# Reading a nanobody interface on a UPF0102 protein, one mutation at a time

The target is the UPF0102 protein SAMN05421779_104404 from Rhodospirillales, and the binder is a nanobody. The patch it covers runs from helix residues through a strand to nearby loops. The helices offer a mostly greasy surface of small and branched side chains, with one acid, E87, among them. The strand, from Q100 to F103, has exposed backbone that can pair with a binder. The loops add a mixed rim of D119, W121, R122, P123 and P125.

Both the complexes and the binding outcomes described here are computed from models, not measured at the bench.

Target sequence: MIETPPTADSKGRRAENVAALTLRFLGWQIEARRFTSGRGSGAGEVDLVARKGPVLAFIEVKARPTTTEALEAVTADQRQRIARAAEGWIAKHPSDAQAQIRFDVIAVPASGRPLHLADAWRPEPEDSAKPRERWRGFAQNT

Starting nanobody: QVQLQESGGGLVQAGGSLRLSCAASGSIESFLSIGWYRQAPGKQREFVAISFGGRNVYAGSVKGRFTISRDNAKNTVYLQMNSLEPEDTAVYYCNVNLYSRSYWGQGTQVTVSA

A model of the two together, with the target as the first chain:
């Protein structure tokens, strides 16, 4: 019998489970897992929304051995989706706009402890996040 | 350190309009969120309007009547208040979030007479 290798989805789910448990042991409250908002190309998604004291963190989890590799694995498209998830969260929870908001990354190696990179990145302002690129069709209508 | 100065409050008759301004000492393009809150006498401060990322969110009691906007060149955030009601009487506060810190203005009084 040939065992199939774990899928990318099952590896990612294991990493997310490990990260969530680690955060709880470190005193974080997990507010949501796999939080989504919106639909289609405007949809937002983030692996974890977590709170500790005044901090509200939108956290992406990557099955990688280091925080450098995990951060590099969070693509520009994923950062936009996470930022949109934060927007959706605030629309549902307006009082959280006053929190110390962070965008974190957790690296989960195959063995060893998860590595938490706090304040790993910050979204670019929405005005510079290319609404004009989407509307360049008036100049490029062919 | 961000300094915020609200202006534009005053006395207005019911049904009238006011525009509040919040001038910031830094570039408002770098802010994660910009919001307006209000506190009526004897009540807790409540959310009015928030601009977070590319979205504007309004309290139900002001939706359709109030509009938050910004002028990046002037580093100023506005709250346009139309169809004012006596229940809108309050001190209005500007709040900004710069990720790890938030800042409040001093407030501006809005009084709506019957």
């Amino acid at each position: 019998m040939i065992e199939t290798p774990p899928t990318a989805d099952s590896k990612g789910r294991r990493a997310e489970n490990v990260a969530a448990l680690t955060l709880r042991f470190l005193g974080w409250q997990i507010e949501a897992r796999r939080f989504t908002s919106g639909r289609g190309s405007g949809a937002g998604e983030v692996d974890l929304v977590a709170r500790k004291g005044p901090v509200l963190a939108f956290i992406e989890v990557k099955a990688r051995p280091t925080t450098t590799e995990a951060l590099e694995a969070v693509t520009a498209d994923q950062r936009q989706r996470i930022a949109r998830a934060a927007e959706g969260w605030i629309a549902k929870h307006p009082s959280d706009a006053q929190a110390q908001i962070r965008f974190d990354v957790i690296a989960v190696p195959a063995s060893g402890r998860p590595l938490h990179l706090a304040d790993a990145w910050r979204p670019e302002p929405e005005d510079s996040a290319k609404p004009r690129e989407r509307w360049r069709g008036f100049a490029q209508n062919t | 350190q961000v300094q915020l100065q609200e202006s534009g409050g005053g006395l207005v008759q019911a049904g009238g309009s006011l525009r509040l301004s919040c001038a910031a000492s830094g570039s408002i393009e770098s802010f994660l969120s910009i919001g307006w809150y209000r506190q009526a006498p004897g009540k807790q401060r409540e959310f009015v309007a928030i601009s977070f990322g590319g979205r504007n969110v309004y309290a139900g009691s002001v939706k359709g009547r109030f509009t938050i906007s910004r002028d990046n060149a002037k580093n100023t955030v506005y709250l346009q208040m139309n169809s004012l009601e006596p229940e809108d009487t309050a001190v209005y506060y500007c709040n900004v979030n710069l990720y790890s810190r938030s800042y409040w203005g001093q407030g501006t009084q809005v009084t709506v007479s019957a």

Residues are numbered sequentially along each chain, so the nanobody numbers do not follow an antibody numbering scheme.

In the starting model, the nanobody's CDR2 lies over the helices. Its F52 sits among the target's A86, E87, I90 and I101, while I50 and V57 cover P94, A97 and A91. R55 forms a salt bridge with E87. From CDR1, L32 rests on I101. In CDR3, Y99 pairs backbone to backbone with I101 and leans on R122 and P123. This is the first working design.

## 1. S100→A

This variant changes one CDR3 residue, S100→A. The calculation sees essentially no difference, and the working design stays as it is.

In the working design, S100 makes only slight contact with the target's Q100. As alanine, the residue gains a backbone pairing with I101 and rests on R102, while the nanobody's S102 picks up a hydrogen bond to the backbone of Q98. These apparent gains do not translate into stronger predicted binding, and the contacts do not show why.

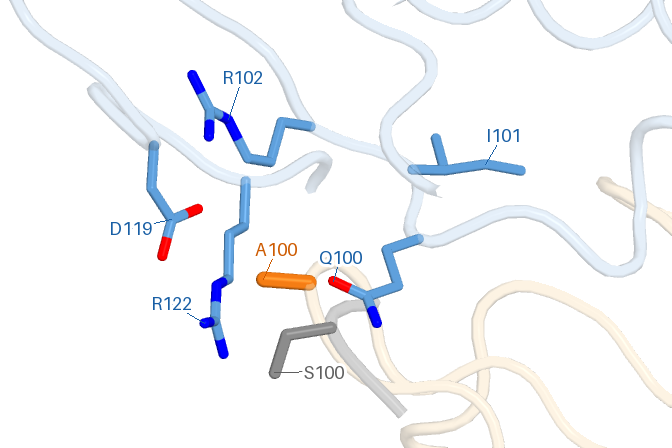
S100→A in close-up, with the old side chain gray, the new one orange, and target residues Q100, I101, R102, D119 and R122 blue. Throughout, dashed lines are the polar contacts of just the one model drawn; the text counts only contacts that most of the models share.

## 2. I50→R + G53→L + V57→S

Three CDR2 mutations arrive together: I50→R, G53→L and V57→S. Predicted affinity is about the same, so none of them is carried forward.

I50 covers P94 and A97 in the working design. The arginine reaches I90 and A97 instead. V57 rests on A91, but the serine loses steady contact with the target. Meanwhile L53 finds P123, where glycine had little to offer, and the modeled pose shifts. One plausible reading is that gains and losses cancel, since a charged and a small polar side chain suit a greasy helix poorly. The combination alone cannot say which mutation does what.

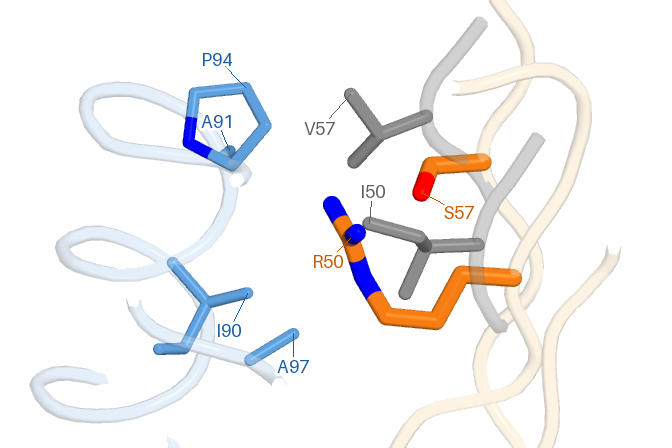
I50→R and V57→S beside target residues I90, A91, P94 and A97.

## 3. G53→L

Here the only mutation is G53→L, in CDR2. It is expected to help, and the variant becomes the new working design.

Glycine has no side chain, and G53 only grazes the target's E87 and E126. Leucine packs against E87 and P123, bridging the helix and the loop, and the pose shifts. The likely benefit is simple: a greasy side chain now covers surface that glycine left open, with the proline as a natural partner.

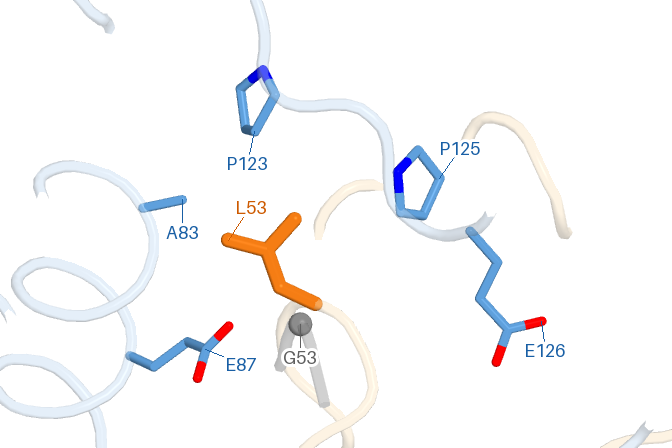
G53→L near target residues A83, E87, P123, P125 and E126.

## 4. L53→S

The same CDR2 position changes again, this time as L53→S. The calculation disfavors it strongly, and leucine stays.

Serine keeps some contact with E87 but loses P123, and the pose shifts once more. A short polar side chain probably cannot replace the greasy contact that leucine makes with the proline. Simply having a side chain at 53 is not enough; its size and character appear to matter.

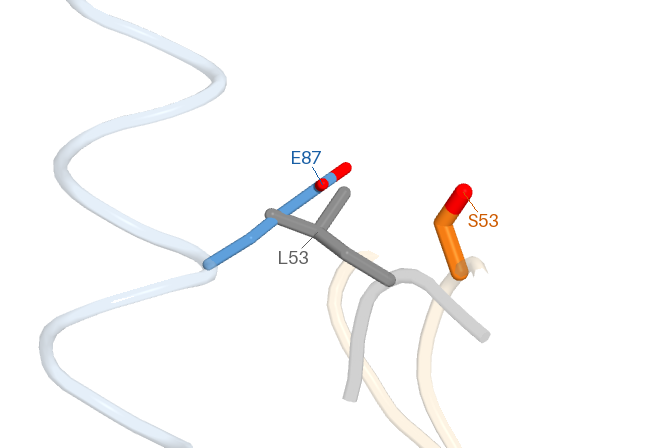
L53→S near target residue E87, with the earlier binder laid onto the new pose.

## 5. S30→N + G54→R + Y99→Q

This variant combines S30→N in CDR1, G54→R in CDR2 and Y99→Q in CDR3. Predicted affinity increases, and all three mutations enter the working design.

Position 30 has no steady target contact before or after. At 54, glycine also has none, whereas R54 forms a hydrogen bond from its backbone to E87 and rests its side chain on E126. Y99 gives up its backbone pairing with I101 and its packing on F103, R122 and P123; Q99 only brushes R122. Elsewhere, the nanobody's R55 now packs on A91, while N97 loses its hydrogen bond to the backbone of A99.

The opposite charges of R54 and E126 offer a reasonable explanation for the gain, but the three mutations came together, so the credit remains open.

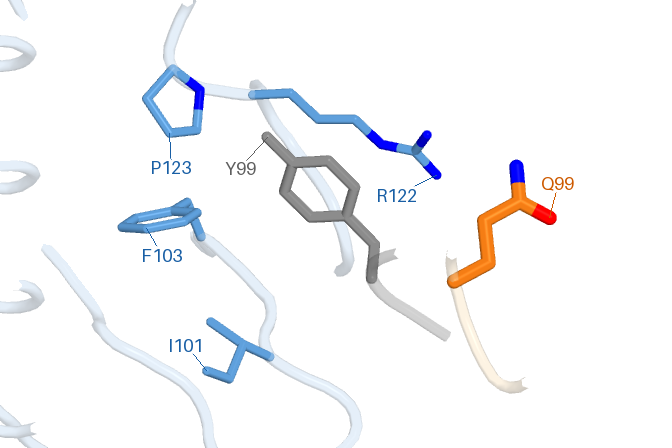
Y99→Q beside target residues I101, F103, R122 and P123.

## 6. R54→G

Now one of those positions is tested by itself, with R54→G in CDR2. The mutation is expected to hurt badly, and arginine is kept.

Glycine has no steady contact with the target here. The backbone hydrogen bond to E87 and the packing on E126 both disappear, and R55 loses A91. N97 regains its hydrogen bond to the backbone of A99, which does not compensate in the prediction. Losing a positive side chain beside acidic residues is a likely part of the cost. This isolates R54 as important in the current design, though it leaves N30 and Q99 unresolved.

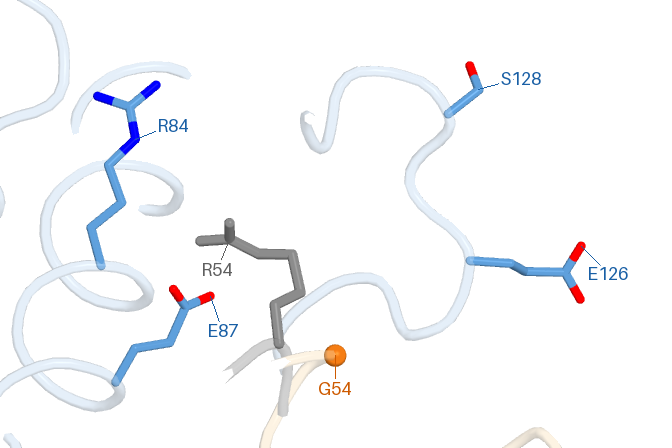
R54→G near target residues R84, E87, E126 and S128.

## 7. F52→V

The next mutation, F52→V, falls in the middle of CDR2. Predicted affinity drops sharply, and the working design is unchanged.

F52 packs against A86, E87, I90 and I101, joining the helix to the strand. With valine, the model no longer gives a placement that can be trusted, so the new contacts cannot be read. Valine is greasy too, but much smaller, and probably fills this site poorly.

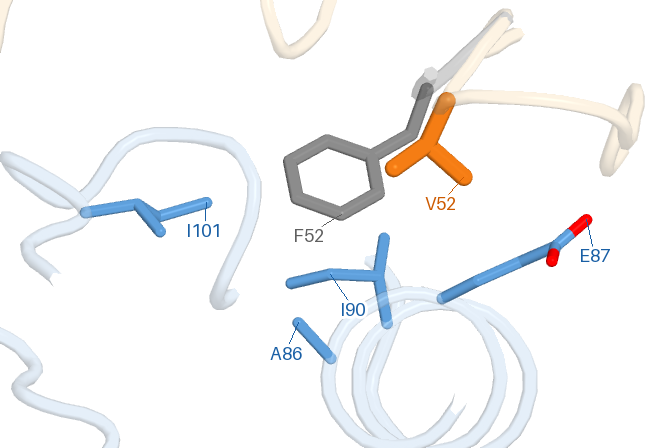
F52→V among target residues A86, E87, I90 and I101.

## 8. S100→K

Attention returns to CDR3 with S100→K. The calculation favors this mutation, and lysine joins the working design.

S100 had packed on the target's Q100. K100 touches Q100 and D119 only lightly, so its own contacts are modest. The pose shifts, however, and the neighbors gain: N97 again bonds to the backbone of A99, and Q99 forms a hydrogen bond with R122. Attraction between the positive lysine and the negative D119 may contribute, although the light contact makes that tentative.

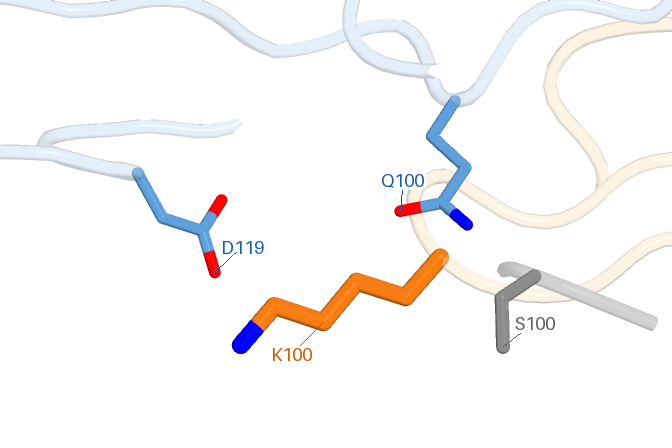
S100→K near target residues Q100 and D119.

## 9. F52→W

This variant takes F52 to a larger aromatic, F52→W. It is strongly disfavored by the calculation, and phenylalanine remains.

Tryptophan still packs on A86, E87, I90 and I101. The surroundings suffer, though: the pose shifts, S33 loses its hydrogen bond to the backbone of A97, L53 no longer packs on E87, and the backbone of R54 loses its bond to E87. S102 gains a bond to the backbone of Q98. The extra bulk probably disturbs the rest of CDR2, even though the local contacts look intact.

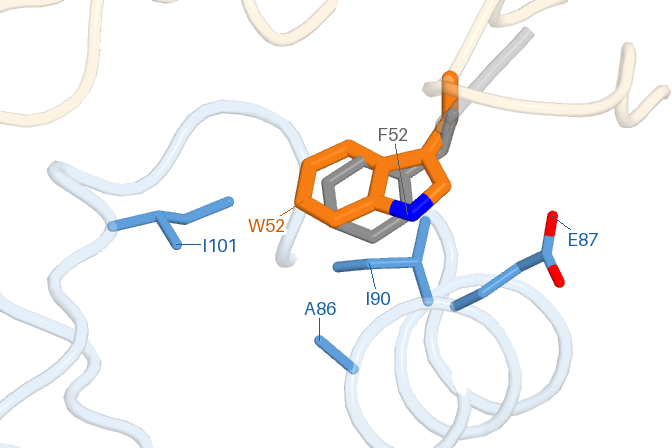
F52→W among target residues A86, E87, I90 and I101.

## 10. F52→Y

A subtler swap follows at the same place: F52→Y, which adds only a hydroxyl group. Even so, a large loss of affinity is predicted, and the mutation is not kept.

Tyrosine packs on the same four residues, A86, E87, I90 and I101, and the pose shifts. The listed contacts do not explain so large a drop. Placing a polar group in a mostly greasy site is one possible cause.

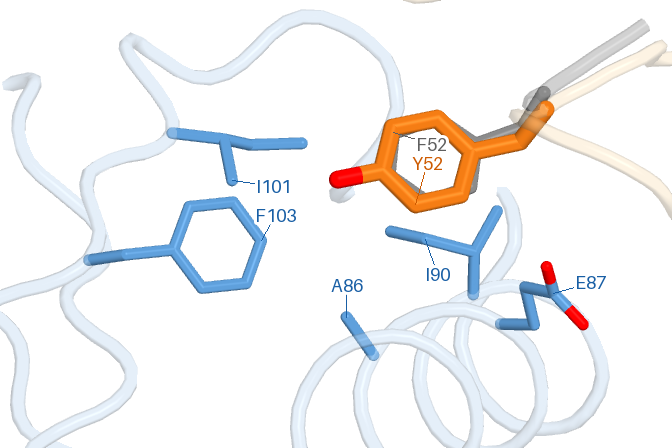
F52→Y beside target residues A86, E87, I90, I101 and F103.

## 11. L32→Y

In CDR1, the mutation is L32→Y. It is expected to help, so tyrosine becomes part of the working design.

L32 packs on I101 and P123. Y32 keeps both and extends to F103 and R122. The nanobody's N95 also gains a hydrogen bond to Q98, and K100 now packs on Q100. In exchange, S33 loses its bond to the backbone of A97, and W104 no longer packs on Q98. The broader aromatic surface of tyrosine plausibly suits this mix of greasy residues, proline and arginine.

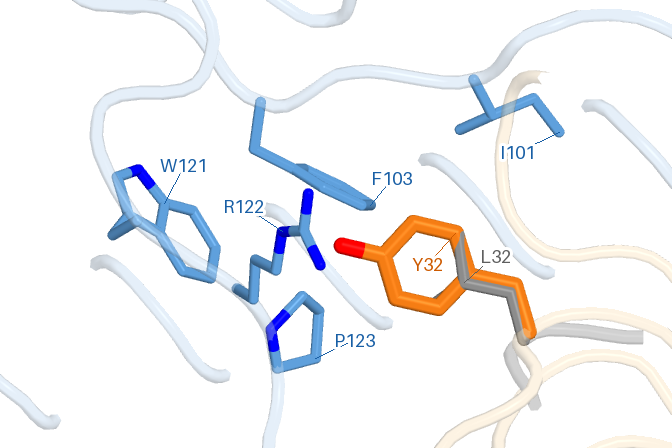
L32→Y near target residues I101, F103, W121, R122 and P123.

## 12. Q99→Y

This CDR3 mutation, Q99→Y, restores the starting residue within a much-changed design. Predicted affinity decreases, and glutamine stays.

In the working design, the side chain of Q99 hydrogen-bonds to the backbone of I101 and also bonds with D119 and R122. Tyrosine packs on R102, D119 and R122 instead, without those hydrogen bonds. S33 recovers its bond to the backbone of A97, but this is not enough in the prediction. The polar glutamine seems better matched to this polar, charged corner.

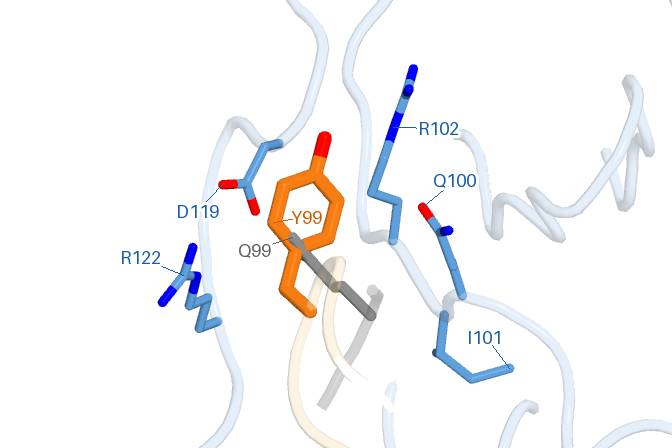
Q99→Y among target residues Q100, I101, R102, D119 and R122.

## 13. I50→Y

Next comes I50→Y, at the edge of CDR2. The calculation disfavors it by a wide margin, and isoleucine is retained.

I50 packs on P94 and A97. Tyrosine keeps those partners, adds I90, and even forms a hydrogen bond to the backbone of I90. Yet the pose shifts, F47 loses its packing on P94, and R55 loses A91. The larger ring probably crowds its neighbors, so local gains come at the expense of the wider fit.

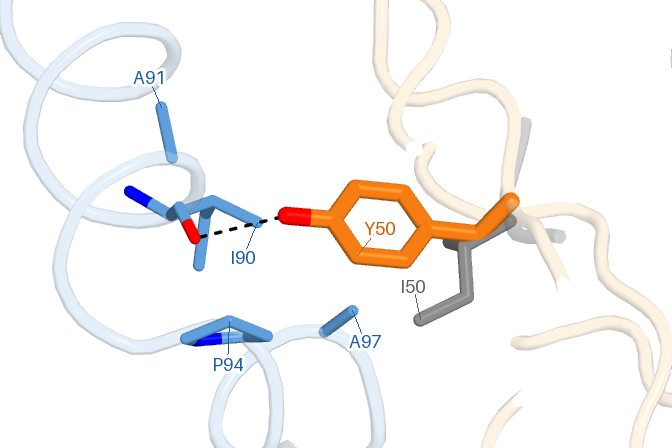
I50→Y near target residues I90, A91, P94 and A97.

## 14. E29→S + F52→V + L98→H

Three mutations are combined: E29→S in CDR1, F52→V in CDR2 and L98→H in CDR3. Together they are expected to hurt severely, and none is adopted.

Beforehand, E29 packs on P125, F52 holds its place among A86, E87, I90 and I101, and L98 barely meets R122. The variant has no reliable modeled placement, so its new contacts cannot be interpreted. F52→V was already very costly alone in an earlier design, and the loss of aromatic bulk may account for much of this result. The separate effects of E29→S and L98→H remain unknown.

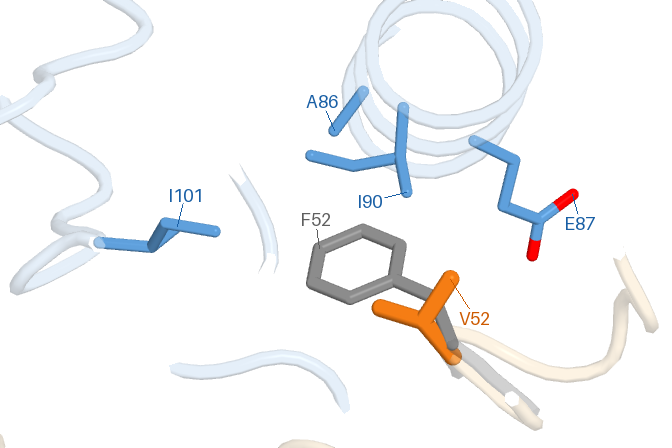
F52→V from the triple variant, laid onto the earlier pose beside target residues A86, E87, I90 and I101.

## 15. V57→M

At the far end of CDR2, the mutation is V57→M. Predicted affinity falls, and valine keeps its place.

V57 packs on A91. Methionine holds that contact and adds I90, but R55 no longer packs on A91. The longer side chain may displace its neighbor, gaining greasy contact in one spot while losing it in another.

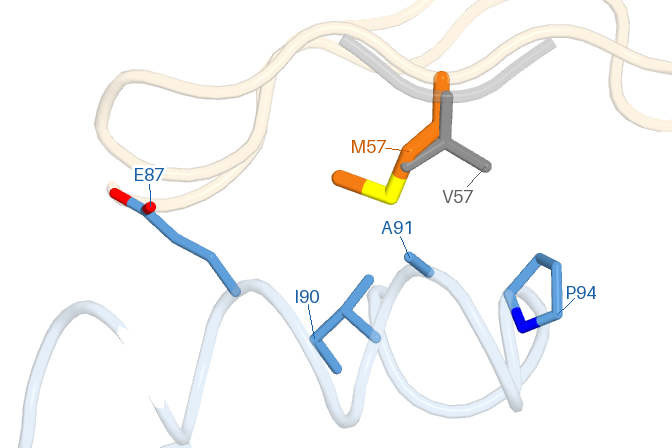
V57→M near target residues E87, I90, A91 and P94.

## 16. E29→A

The last variant carries E29→A in CDR1. The prediction is nearly level with the working design, which remains unchanged.

E29 packs on P125, whereas alanine only grazes it. That this loss costs so little suggests the glutamate contributes little overall, perhaps because its charge has no favorable partner among its listed contacts.

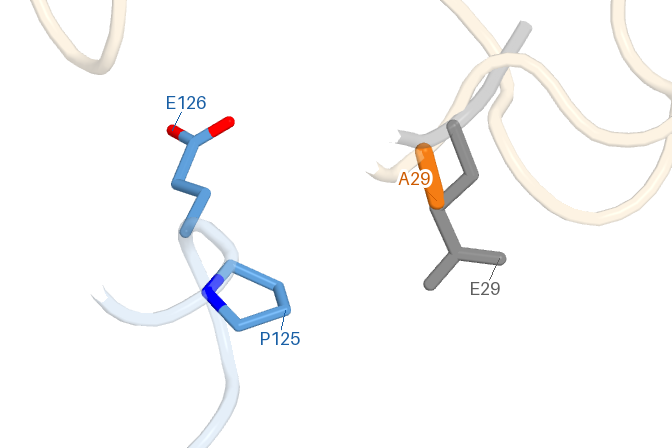
E29→A near target residues P125 and E126.

## The final design

The working design after the last trial carries S30→N, L32→Y, G53→L, G54→R, Y99→Q and S100→K. Its predicted binding is far better than that of the starting nanobody, and its modeled interface is confident.

Final nanobody: QVQLQESGGGLVQAGGSLRLSCAASGSIENFYSIGWYRQAPGKQREFVAISFLRRNVYAGSVKGRFTISRDNAKNTVYLQMNSLEPEDTAVYYCNVNLQKRSYWGQGTQVTVSA

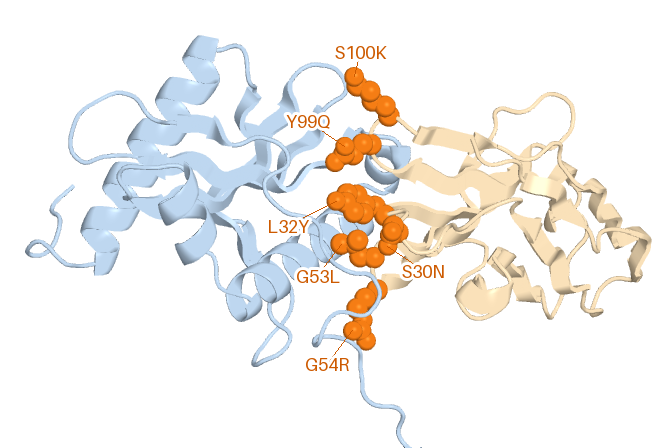
The whole final complex, with the target pale blue, the binder pale orange, and the side chains that differ from the start shown as orange spheres.

## What this target wants from a binder

The predictions favor a CDR2 that fits the greasy helix closely. Position 52 is the most demanding: phenylalanine is preferred, while the smaller valine, the larger tryptophan and the more polar tyrosine are all strongly disfavored. Beside it, 50 and 57 favor the compact, greasy isoleucine and valine. Larger replacements there make new contacts but disturb neighboring ones. Arginine at 50 and serine at 57 were tried only together with G53→L, so their separate costs are unproven.

Position 53 favors leucine, which reaches P123, over glycine or serine. Position 54 favors arginine over glycine, in keeping with the acidic residues nearby. At 32, tyrosine is preferred to leucine as a broad cover for I101, F103, R122 and P123.

CDR3 meets a more polar edge. Position 99 favors glutamine, which can hydrogen-bond with D119, R122 and the backbone of I101, over tyrosine. Position 100 favors lysine over serine, while alanine brought no gain in the starting design. Position 29 tolerates alanine, and the effect of asparagine at 30 was never isolated.

The broader lesson is to avoid judging a mutation by its own contacts alone. Several side chains here keep or even gain partners while predicted binding worsens, often as neighboring contacts are lost. On this surface, the predictions reward side chains that fill their site without disturbing the rest of the loop.